Side-chain substitutions in a nanobody against a DUF1934 protein

The target is a DUF1934 domain-containing protein from Bacillota, and the sequence used here may be a single domain of it. The site consists mostly of beta strands, rich in hydrophobic and aromatic side chains, with several loops that carry acidic residues. The binder is a nanobody, numbered sequentially along its chain as the target is, with no antibody numbering scheme. All structures and binding outcomes here are predicted, and none is measured.

Target sequence: MEGNVKVHVESRTRLPDMEDVLHFRGSGTLERTPSGWQLRYQARSDEDGSLMTSELWLEDCGCVTLRSGNSYRMRLDPAAPTALHLPTEEGVLALDVAAHELLWELEQEEQGHITLDYSLHMGQTPVSALTVRLELYQE

Starting nanobody: EVQLVESGGGLVQPGGSLRLSCAASGGSSSASITGWFRQAPGKEREFVAAINPRKGKTAYADSVKGRFTISADNSKNTAYLQMNSLKPEDTAVYYCAKISGYVFGDWGQGTLVTVSS

Structure prediction before any mutation:
């Protein structure tokens, strides 16, 4: 599927003894690239109305790069941990990203699926584990 | 974007108490999870406590259970960390953070807590 899409996002965050699920709805564009897929979208949280602006590069090799607005860029690589650098008032906070399962099915014309399963660490200390599911519908 | 400002740090004797605040401003008012983390000199930043203000659920690192209490006042868009029975090993810069869909993506500047006699 390519072109204009509706996007539904479920972001499940797991912490010690705690879990939360956020739902976002919006729209964007999906393009086939020479090396994979590119999704650009904006969506609002059902829970609090916050806006998420995101760009995903889904590589045929199995890696994912995510850009969240102008804030940060995160690479997910199932073969090796990667570094995430978050801007803060003091400078840049570094987190380690461990990707577990990164899957997508985007060849169908009517509906597409993306699943990103990963965890974030500060050194050896776990911060959170996330499962992000995107459902795409051709407009 | 959401701005987070921590306050309430300072110097305290062992056994003492402090209350940290994390005030959020800008962007949409958020009922998302707020977490507290800390970084002691020469150590990695570590999880301390978290609260889900929509569900009232809380979580704590084992090293602070029974001594620290996290709470939220949604009318002030503020989370609190009440720290009791403080020990020298609690000395650290304390940071609050909020979830942004993919990560804890909004972080405060930190507030220093020093526990020494």
């Amino acid at each position: 599927m390519e072109g204009n899409v509706k996007v539904h996002v479920e972001s499940r965050t797991r912490l010690p003894d705690m879990e939360d699920v956020l739902h976002f709805r919006g729209s964007g564009t999906l393009e086939r690239t020479p090396s994979g897929w590119q999704l650009r979208y904006q969506a609002r949280s059902d829970e609090d109305g916050s806006l998420m602006t995101s760009e995903l590069w889904l590589e045929d090799c199995g890696c994912v790069t995510l850009r969240s607005g102008n804030s940060y860029r995160m690479r997910l690589d199932p073969a090796a941990p990667t570094a995430l650098h978050l801007p803060t008032e003091e400078g840049v906070l570094a987190l380690d990203v461990a990707a577990h399962e990164l899957l997508w099915e985007l060849e169908q014309e009517e509906q597409g699926h993306i699943t990103l399963d990963y965890s974030l660490h500060m050194g050896q200390t776990p911060v959170s584990a996330l499962t992000v599911r995107l459902e795409l519908y051709q407009e | 974007e959401v701005q987070l400002v921590e306050s309430g740090g300072g110097l305290v004797q062992p056994g003492g108490s402090l209350r940290l605040s994390c005030a959020a401003s800008g962007g949409s008012s958020s009922a998302s999870i707020t977490g507290w983390f800390r970084q002691a000199p020469g150590k990695e930043r570590e999880f301390v406590a978290a609260i889900n203000p929509r569900k009232g659920k809380t979580a704590y690192a084992d090293s602070v259970k029974g001594r620290f209490t996290i709470s939220a006042d949604n009318s002030k868009n503020t989370a609190y960390l009440q720290m009791n029975s403080l020990k020298p090993e609690d000395t650290a810069v304390y940071y609050c953070a909020k979830i942004s869909g993919y990560v804890f993506g909004d972080w405060g500047q930190g507030t220093l807590v020093t526990v020494s006699s």

Each design is built on, and compared with, the best one so far, called the reference. Substitutions are always in the binder, and the starting nanobody is the first reference.

The first design is N52M/G101Y/Y102W. In CDR2, Asn52 hydrogen-bonds to target Asp20 and rests on target Met18. In CDR3, the Gly101 backbone bonds to target Ser11, while Tyr102 bonds to target Tyr41, Ser54 and Tyr118 and lies against target Met52, Leu66 and Val132. With these substitutions, the binder is predicted to bind less tightly. The new methionine touches target Asp20 without a hydrogen bond, Tyr101 adds contact with target Phe24 and Met52, and Trp102 reaches target Leu56 and Leu116 but loses the Tyr41 bond. Added bulk may not repay the lost polar bonds, though no single substitution can be blamed.

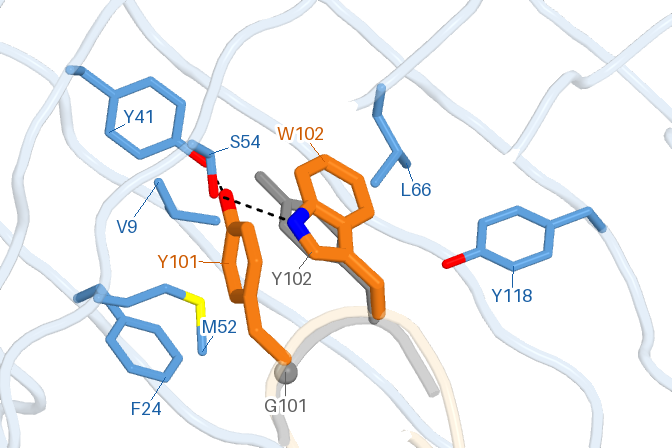
Y102W and G101Y near target Phe24, Tyr41, Met52 and Ser54, with old side chains gray, new ones orange and target residues blue. Dashes in these pictures mark polar contacts in a single prediction; the description keeps to bonds found in a majority of the models.

N52D changes only the asparagine that bonds to target Asp20. The computed binding call is weaker than for the reference. Asp52 has nearly the same shape, but it sets a negative charge beside the target's carboxylate, probably exchanging a hydrogen bond for repulsion.

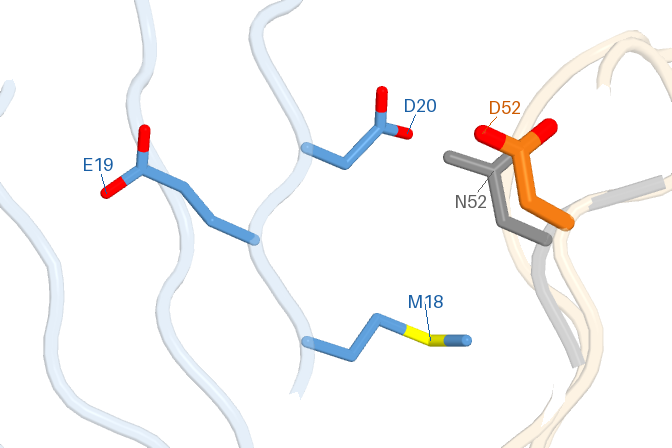
N52D beside target Met18, Glu19 and Asp20.

S29K replaces a CDR1 serine that only grazes target Asp48. Bearing this substitution, the binder is expected to bind more strongly, and it becomes the reference. Lys29 itself just brushes target Asp48 and Ser50, but binder Ala31 now rests on Asp48 and bonds to it through the backbone. The benefit may come from a better-seated loop, or from positive charge near an acidic patch.

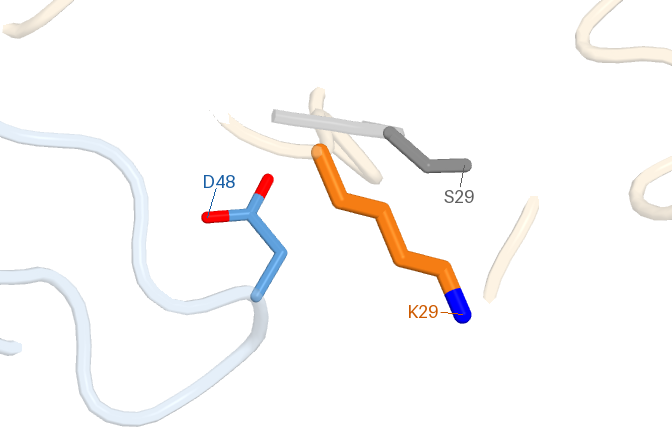
S29K with target Asp48.

P53A alters a CDR2 proline that has no lasting contact with the target. For predicted binding, it is detrimental. Ala53 makes no steady contact either, while binder Ala31 stops packing against target Asp48 and binder Lys57 leaves target Met18. The proline ring may help hold the loop in shape.

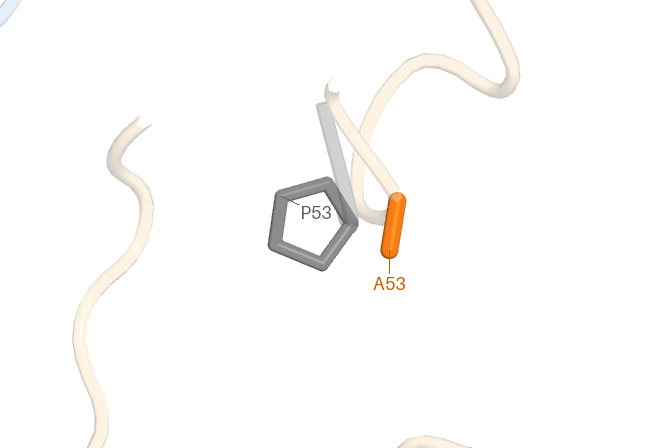
P53A, with no target residue close enough to be drawn.

K29Y/S100P/Y102R changes Lys29, at the fringe of target Asp48, Ser100, which skims target Tyr72, and the closely surrounded Tyr102. The modelled binder appears to bind far less tightly. Its pose shifts. Tyr29 stays peripheral, Pro100 settles on target Thr13 and Leu22, and Arg102 retains none of the tyrosine's bonds or close packing. A charged side chain plausibly suits that largely hydrophobic pocket poorly, although the other substitutions may contribute.

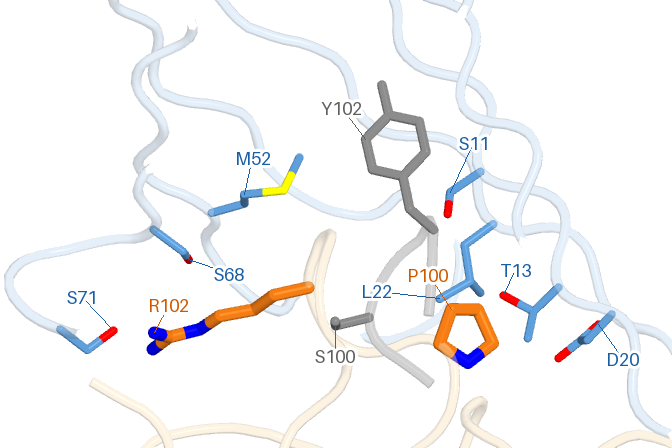
Y102R and S100P near target Thr13, Leu22, Met52 and Ser68, with the old binder laid onto the new pose.

K57L replaces the CDR2 lysine lying against target Met18. The predicted binding call is about unchanged, so Lys57 stays. Leu57 makes only glancing contact with target Met18 and Glu19, and binder Ala31 no longer packs against target Asp48. Neither contact appears decisive here.

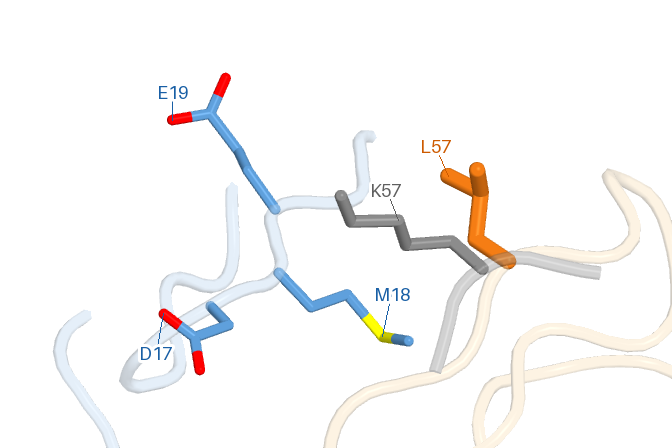
K57L near target Asp17, Met18 and Glu19.

S100D changes, by itself, the CDR3 serine that skims target Tyr72. Bearing it, the binder is predicted to bind much more strongly, and this is the new reference. Asp100 lies against Tyr72 and hydrogen-bonds to it; a carboxylate is a good acceptor for a tyrosine hydroxyl. Binder Ser30 gains a backbone bond to target Asp48, and binder Arg54 bonds to the backbone of target Val21, although binder Tyr102 lets go of target Ser54. A firmer anchor for CDR3 is the likely explanation.

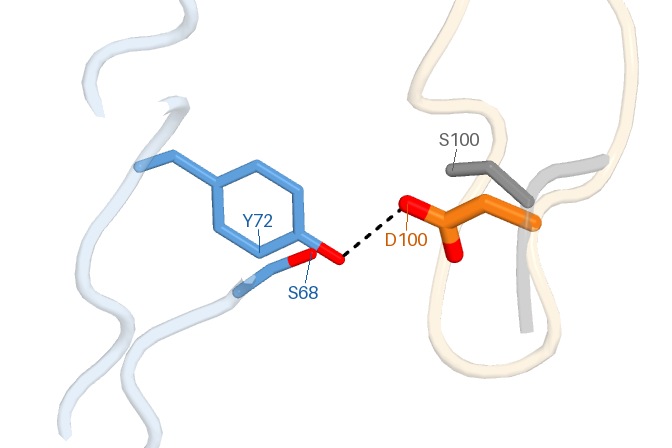
S100D with target Ser68 and Tyr72.

G105P replaces a CDR3 glycine with no stable target contact. For computed binding, it is strongly detrimental. Pro105 gains contact with target Leu120, but binder Glu44 loses its bond to the backbone of target Gln124, and binder Lys57 and Ala59 come off target Met18. Proline restricts the backbone, and the loop may need a conformation that glycine allows.

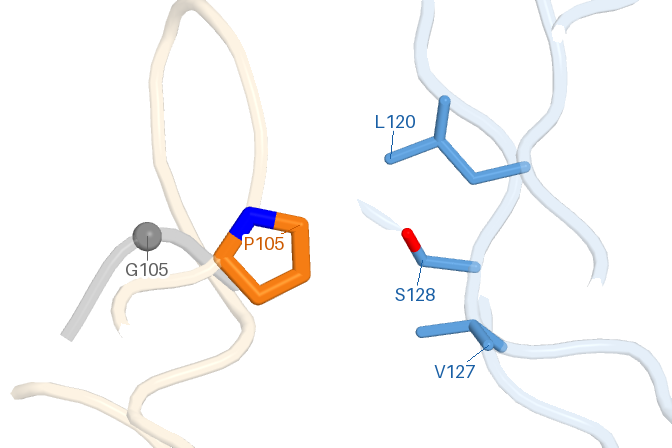
G105P near target Leu120, Val127 and Ser128.

I99H changes the CDR3 isoleucine resting on target Thr13. With it, the modelled binder appears to bind about as tightly, and the reference stands. His99 keeps Thr13 and adds target Leu130, while binder Ser30 and Arg54 lose their recently gained bonds. The gains and losses may cancel.

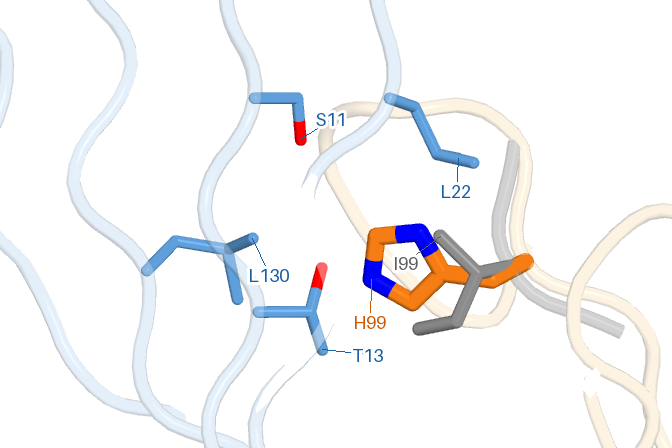
I99H near target Thr13, Leu22 and Leu130.

I33W enlarges the CDR1 residue that sits against target Thr13, Met18 and Asp20. The computed binding call is much weaker. Trp33 bonds to Asp20 and touches target Leu15 and Met18, yet binder Ser30 loses its bond to target Asp48 and binder Ala31 its packing on target Glu47 and Asp48. The large ring probably displaces the rest of CDR1, at a cost that outweighs its own contacts.

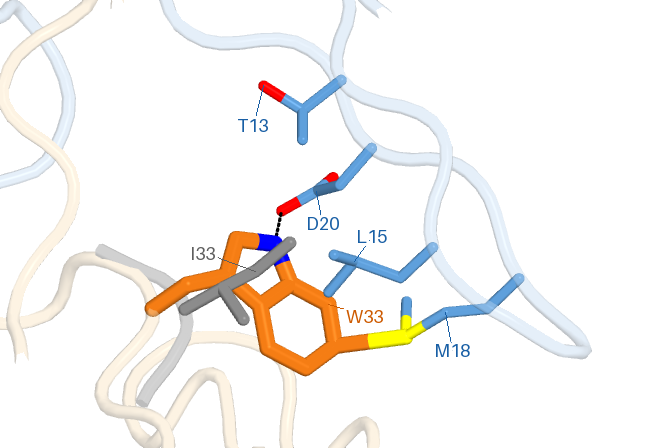
I33W among target Thr13, Leu15, Met18 and Asp20.

S32N/R54K/D100G involves all three CDR loops. Ser32 lightly touches target Leu22 and Asp48, Arg54 forms a salt bridge with target Asp20 and contacts target Val21 and Glu47, and Asp100 holds target Tyr72. Bearing these substitutions, the binder is expected to bind far less strongly. Asn32 settles on Leu22, but Lys54 keeps only a faint contact with Glu47, and Gly100 has no side chain to offer Tyr72. Either loss could matter, and this design cannot separate them.

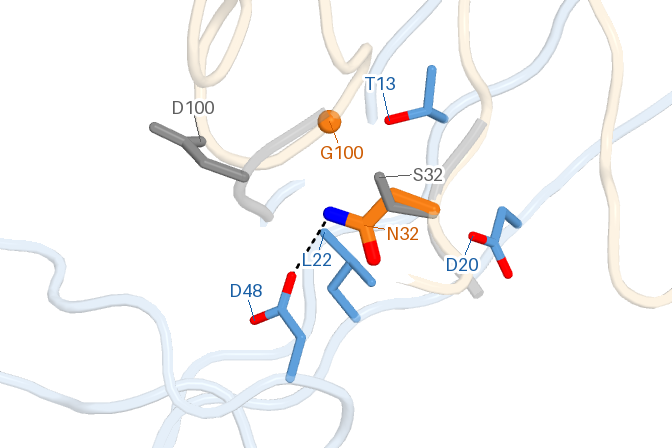
D100G and S32N near target Thr13, Asp20, Leu22 and Asp48, with the old binder laid onto the new pose.

D100N turns the carboxylate bonded to target Tyr72 into an amide of similar size. For predicted binding, this is highly detrimental. Asn100 only grazes target Tyr72 and Met52, and the hydrogen bond is gone. Shape alone seems insufficient, perhaps because a neutral amide is the weaker acceptor.

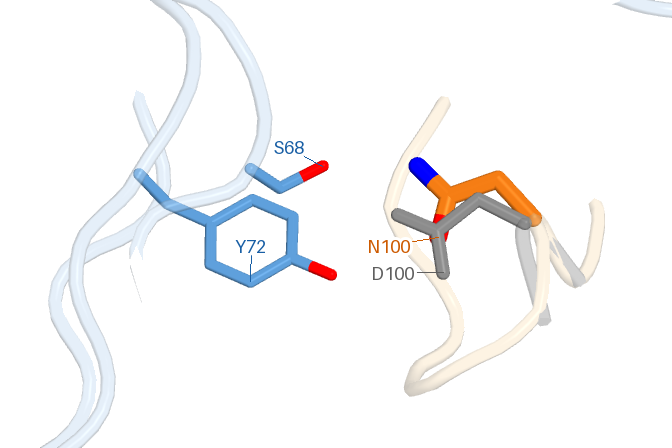
D100N with target Ser68 and Tyr72.

D100Q puts a longer amide in place of the same Tyr72-bound aspartate. The binder is predicted to bind far less tightly. Gln100 hardly meets target Tyr72, and although binder Tyr102 regains its bond to target Ser54, that does not compensate. Extra reach appears to be no replacement for the charge.

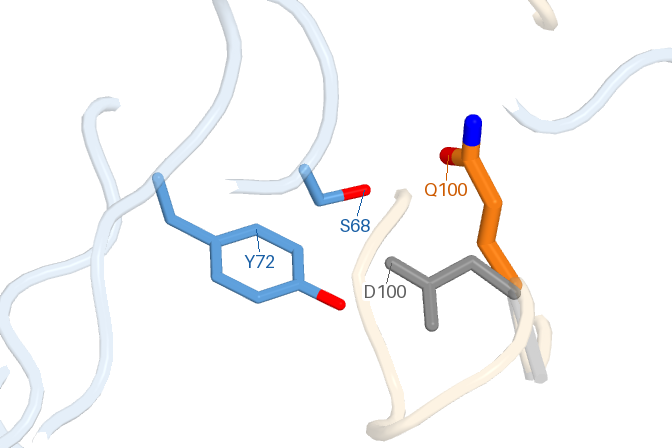
D100Q with target Ser68 and Tyr72.

T58I replaces a CDR2 threonine in marginal contact with target Asp17 and Met18. The computed binding call is essentially unchanged, and Thr58 is retained. Ile58 finds no steady partner, so its larger hydrophobic surface probably goes unused.

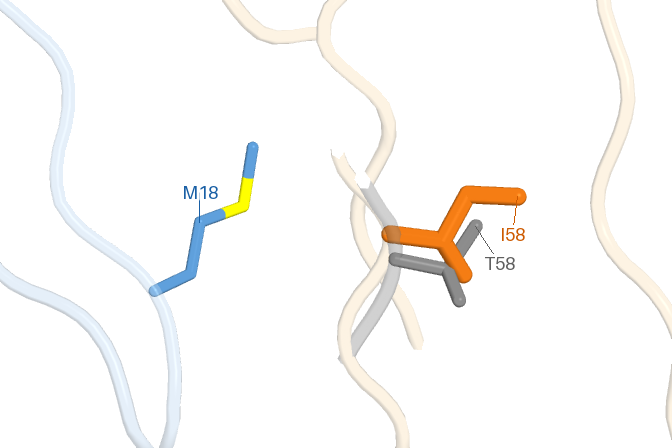
T58I near target Met18.

K29I/A31S/N52R changes the peripheral Lys29, Ala31, which touches target Glu47 and Asp48, and Asn52, which bonds to target Asp20. Bearing these substitutions, the binder is predicted to bind more strongly, and all of them pass into the reference. Ile29 has no lasting contact, Ser31 rests on Asp48, and Arg52 forms salt bridges with Asp20 and Glu47, while binder Arg54 gives up its own bridge to Asp20. Charge complementarity at position 52 would fit the earlier N52D result, but the arginine is not tested alone.

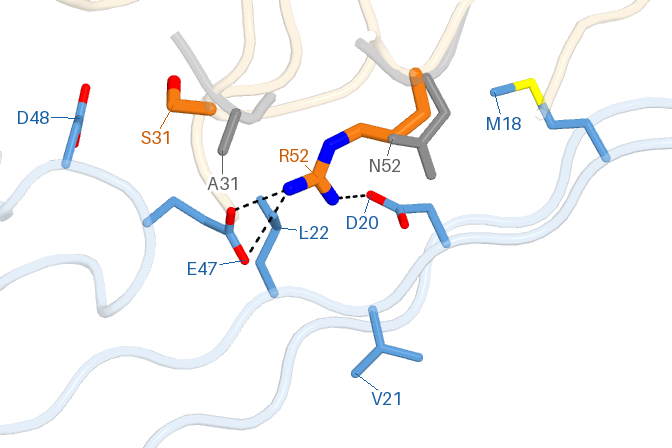
N52R and A31S near target Asp20, Leu22, Glu47 and Asp48.

D100G, now made alone, removes the side chain bonded to target Tyr72. For modelled binding, it is strongly detrimental. Gly100 only brushes target Ser11, Thr13 and Leu22, and binder Glu44 loses its hold on target Gly123 and Gln124. New CDR1 contacts do not make up the difference, which again points to the carboxylate as an anchor.

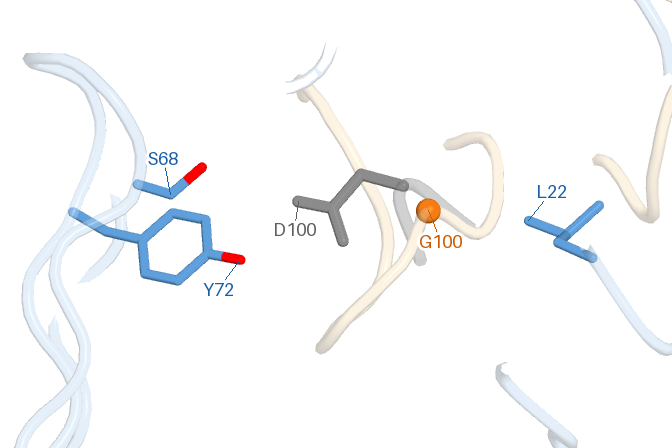
D100G near target Leu22, Ser68 and Tyr72.

G101A/Y102F/V103P changes consecutive CDR3 residues. The Gly101 backbone bonds to target Ser11, Tyr102 bonds to target Tyr41 and Tyr118 from its pocket, and Val103 lies against target Tyr72, Met74 and Leu120. With these substitutions, the binder is expected to bind far less tightly. The pose shifts and Ala101 loses Ser11. Phe102 keeps the hydrophobic packing without the hydrogen bonds, while Pro103 moves to target Leu66 and Ser68 and takes over a backbone bond to Tyr118. Lost bonds and an altered loop shape may both contribute.

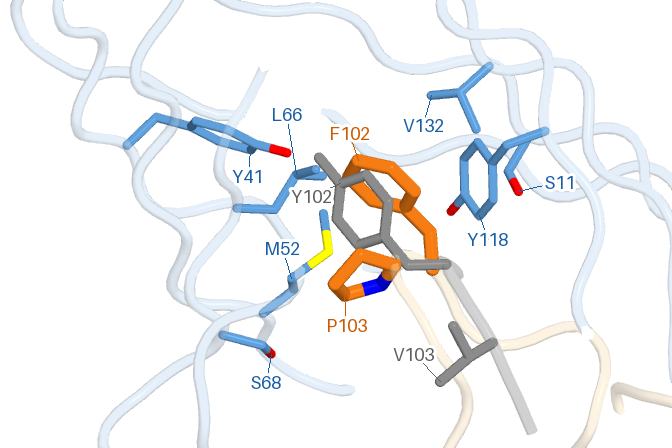
Y102F and V103P near target Tyr41, Met52, Leu66, Tyr118 and Val132.

The best design overall is the one produced by K29I/A31S/N52R, which differs from the start by S29I/A31S/N52R/S100D. Its predicted binding is far better than the starting nanobody's, and its interface is modelled with confidence.

Final nanobody: EVQLVESGGGLVQPGGSLRLSCAASGGSISSSITGWFRQAPGKEREFVAAIRPRKGKTAYADSVKGRFTISADNSKNTAYLQMNSLKPEDTAVYYCAKIDGYVFGDWGQGTLVTVSS

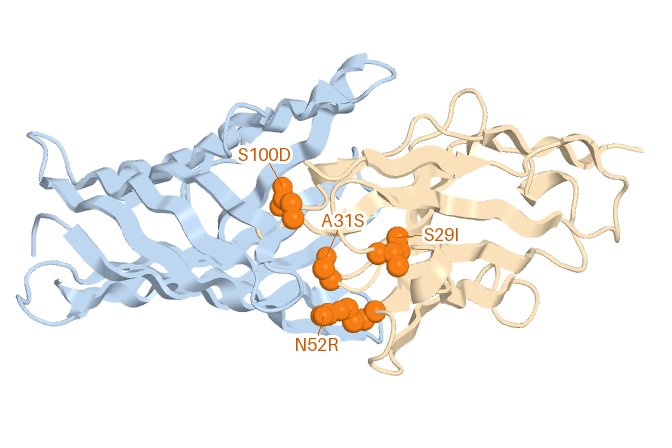
The whole final complex, with the target pale blue, the binder pale orange and side chains that differ from the start as orange spheres.

Against this target, the predictions most clearly favor aspartate at binder position 100, bonded to target Tyr72; serine, asparagine, glutamine and glycine all fare much worse. They also favor keeping the rest of the CDR3 core: Gly101 at target Ser11, Tyr102 bonded to target Tyr41 within a hydrophobic pocket, and Val103 against target Tyr72, Met74 and Leu120, although these are only ever changed in combination. Binder Phe104 and Trp107 and framework residues Phe37, Arg45 and Tyr95 extend the modelled interface but are untested.

Facing the target's acidic Asp20 and Glu47, the predictions favor a hydrogen-bond donor or positive charge at binder position 52, with arginine in the best design, and a medium-sized hydrophobic residue such as isoleucine at 33. Binder positions 57, 58 and 99 tolerate the substitutions tried. The predictions argue against negative charge at 52, tryptophan at 33, and replacing binder Pro53 with alanine or Gly105 with proline, where loop shape seems to matter even without direct contact.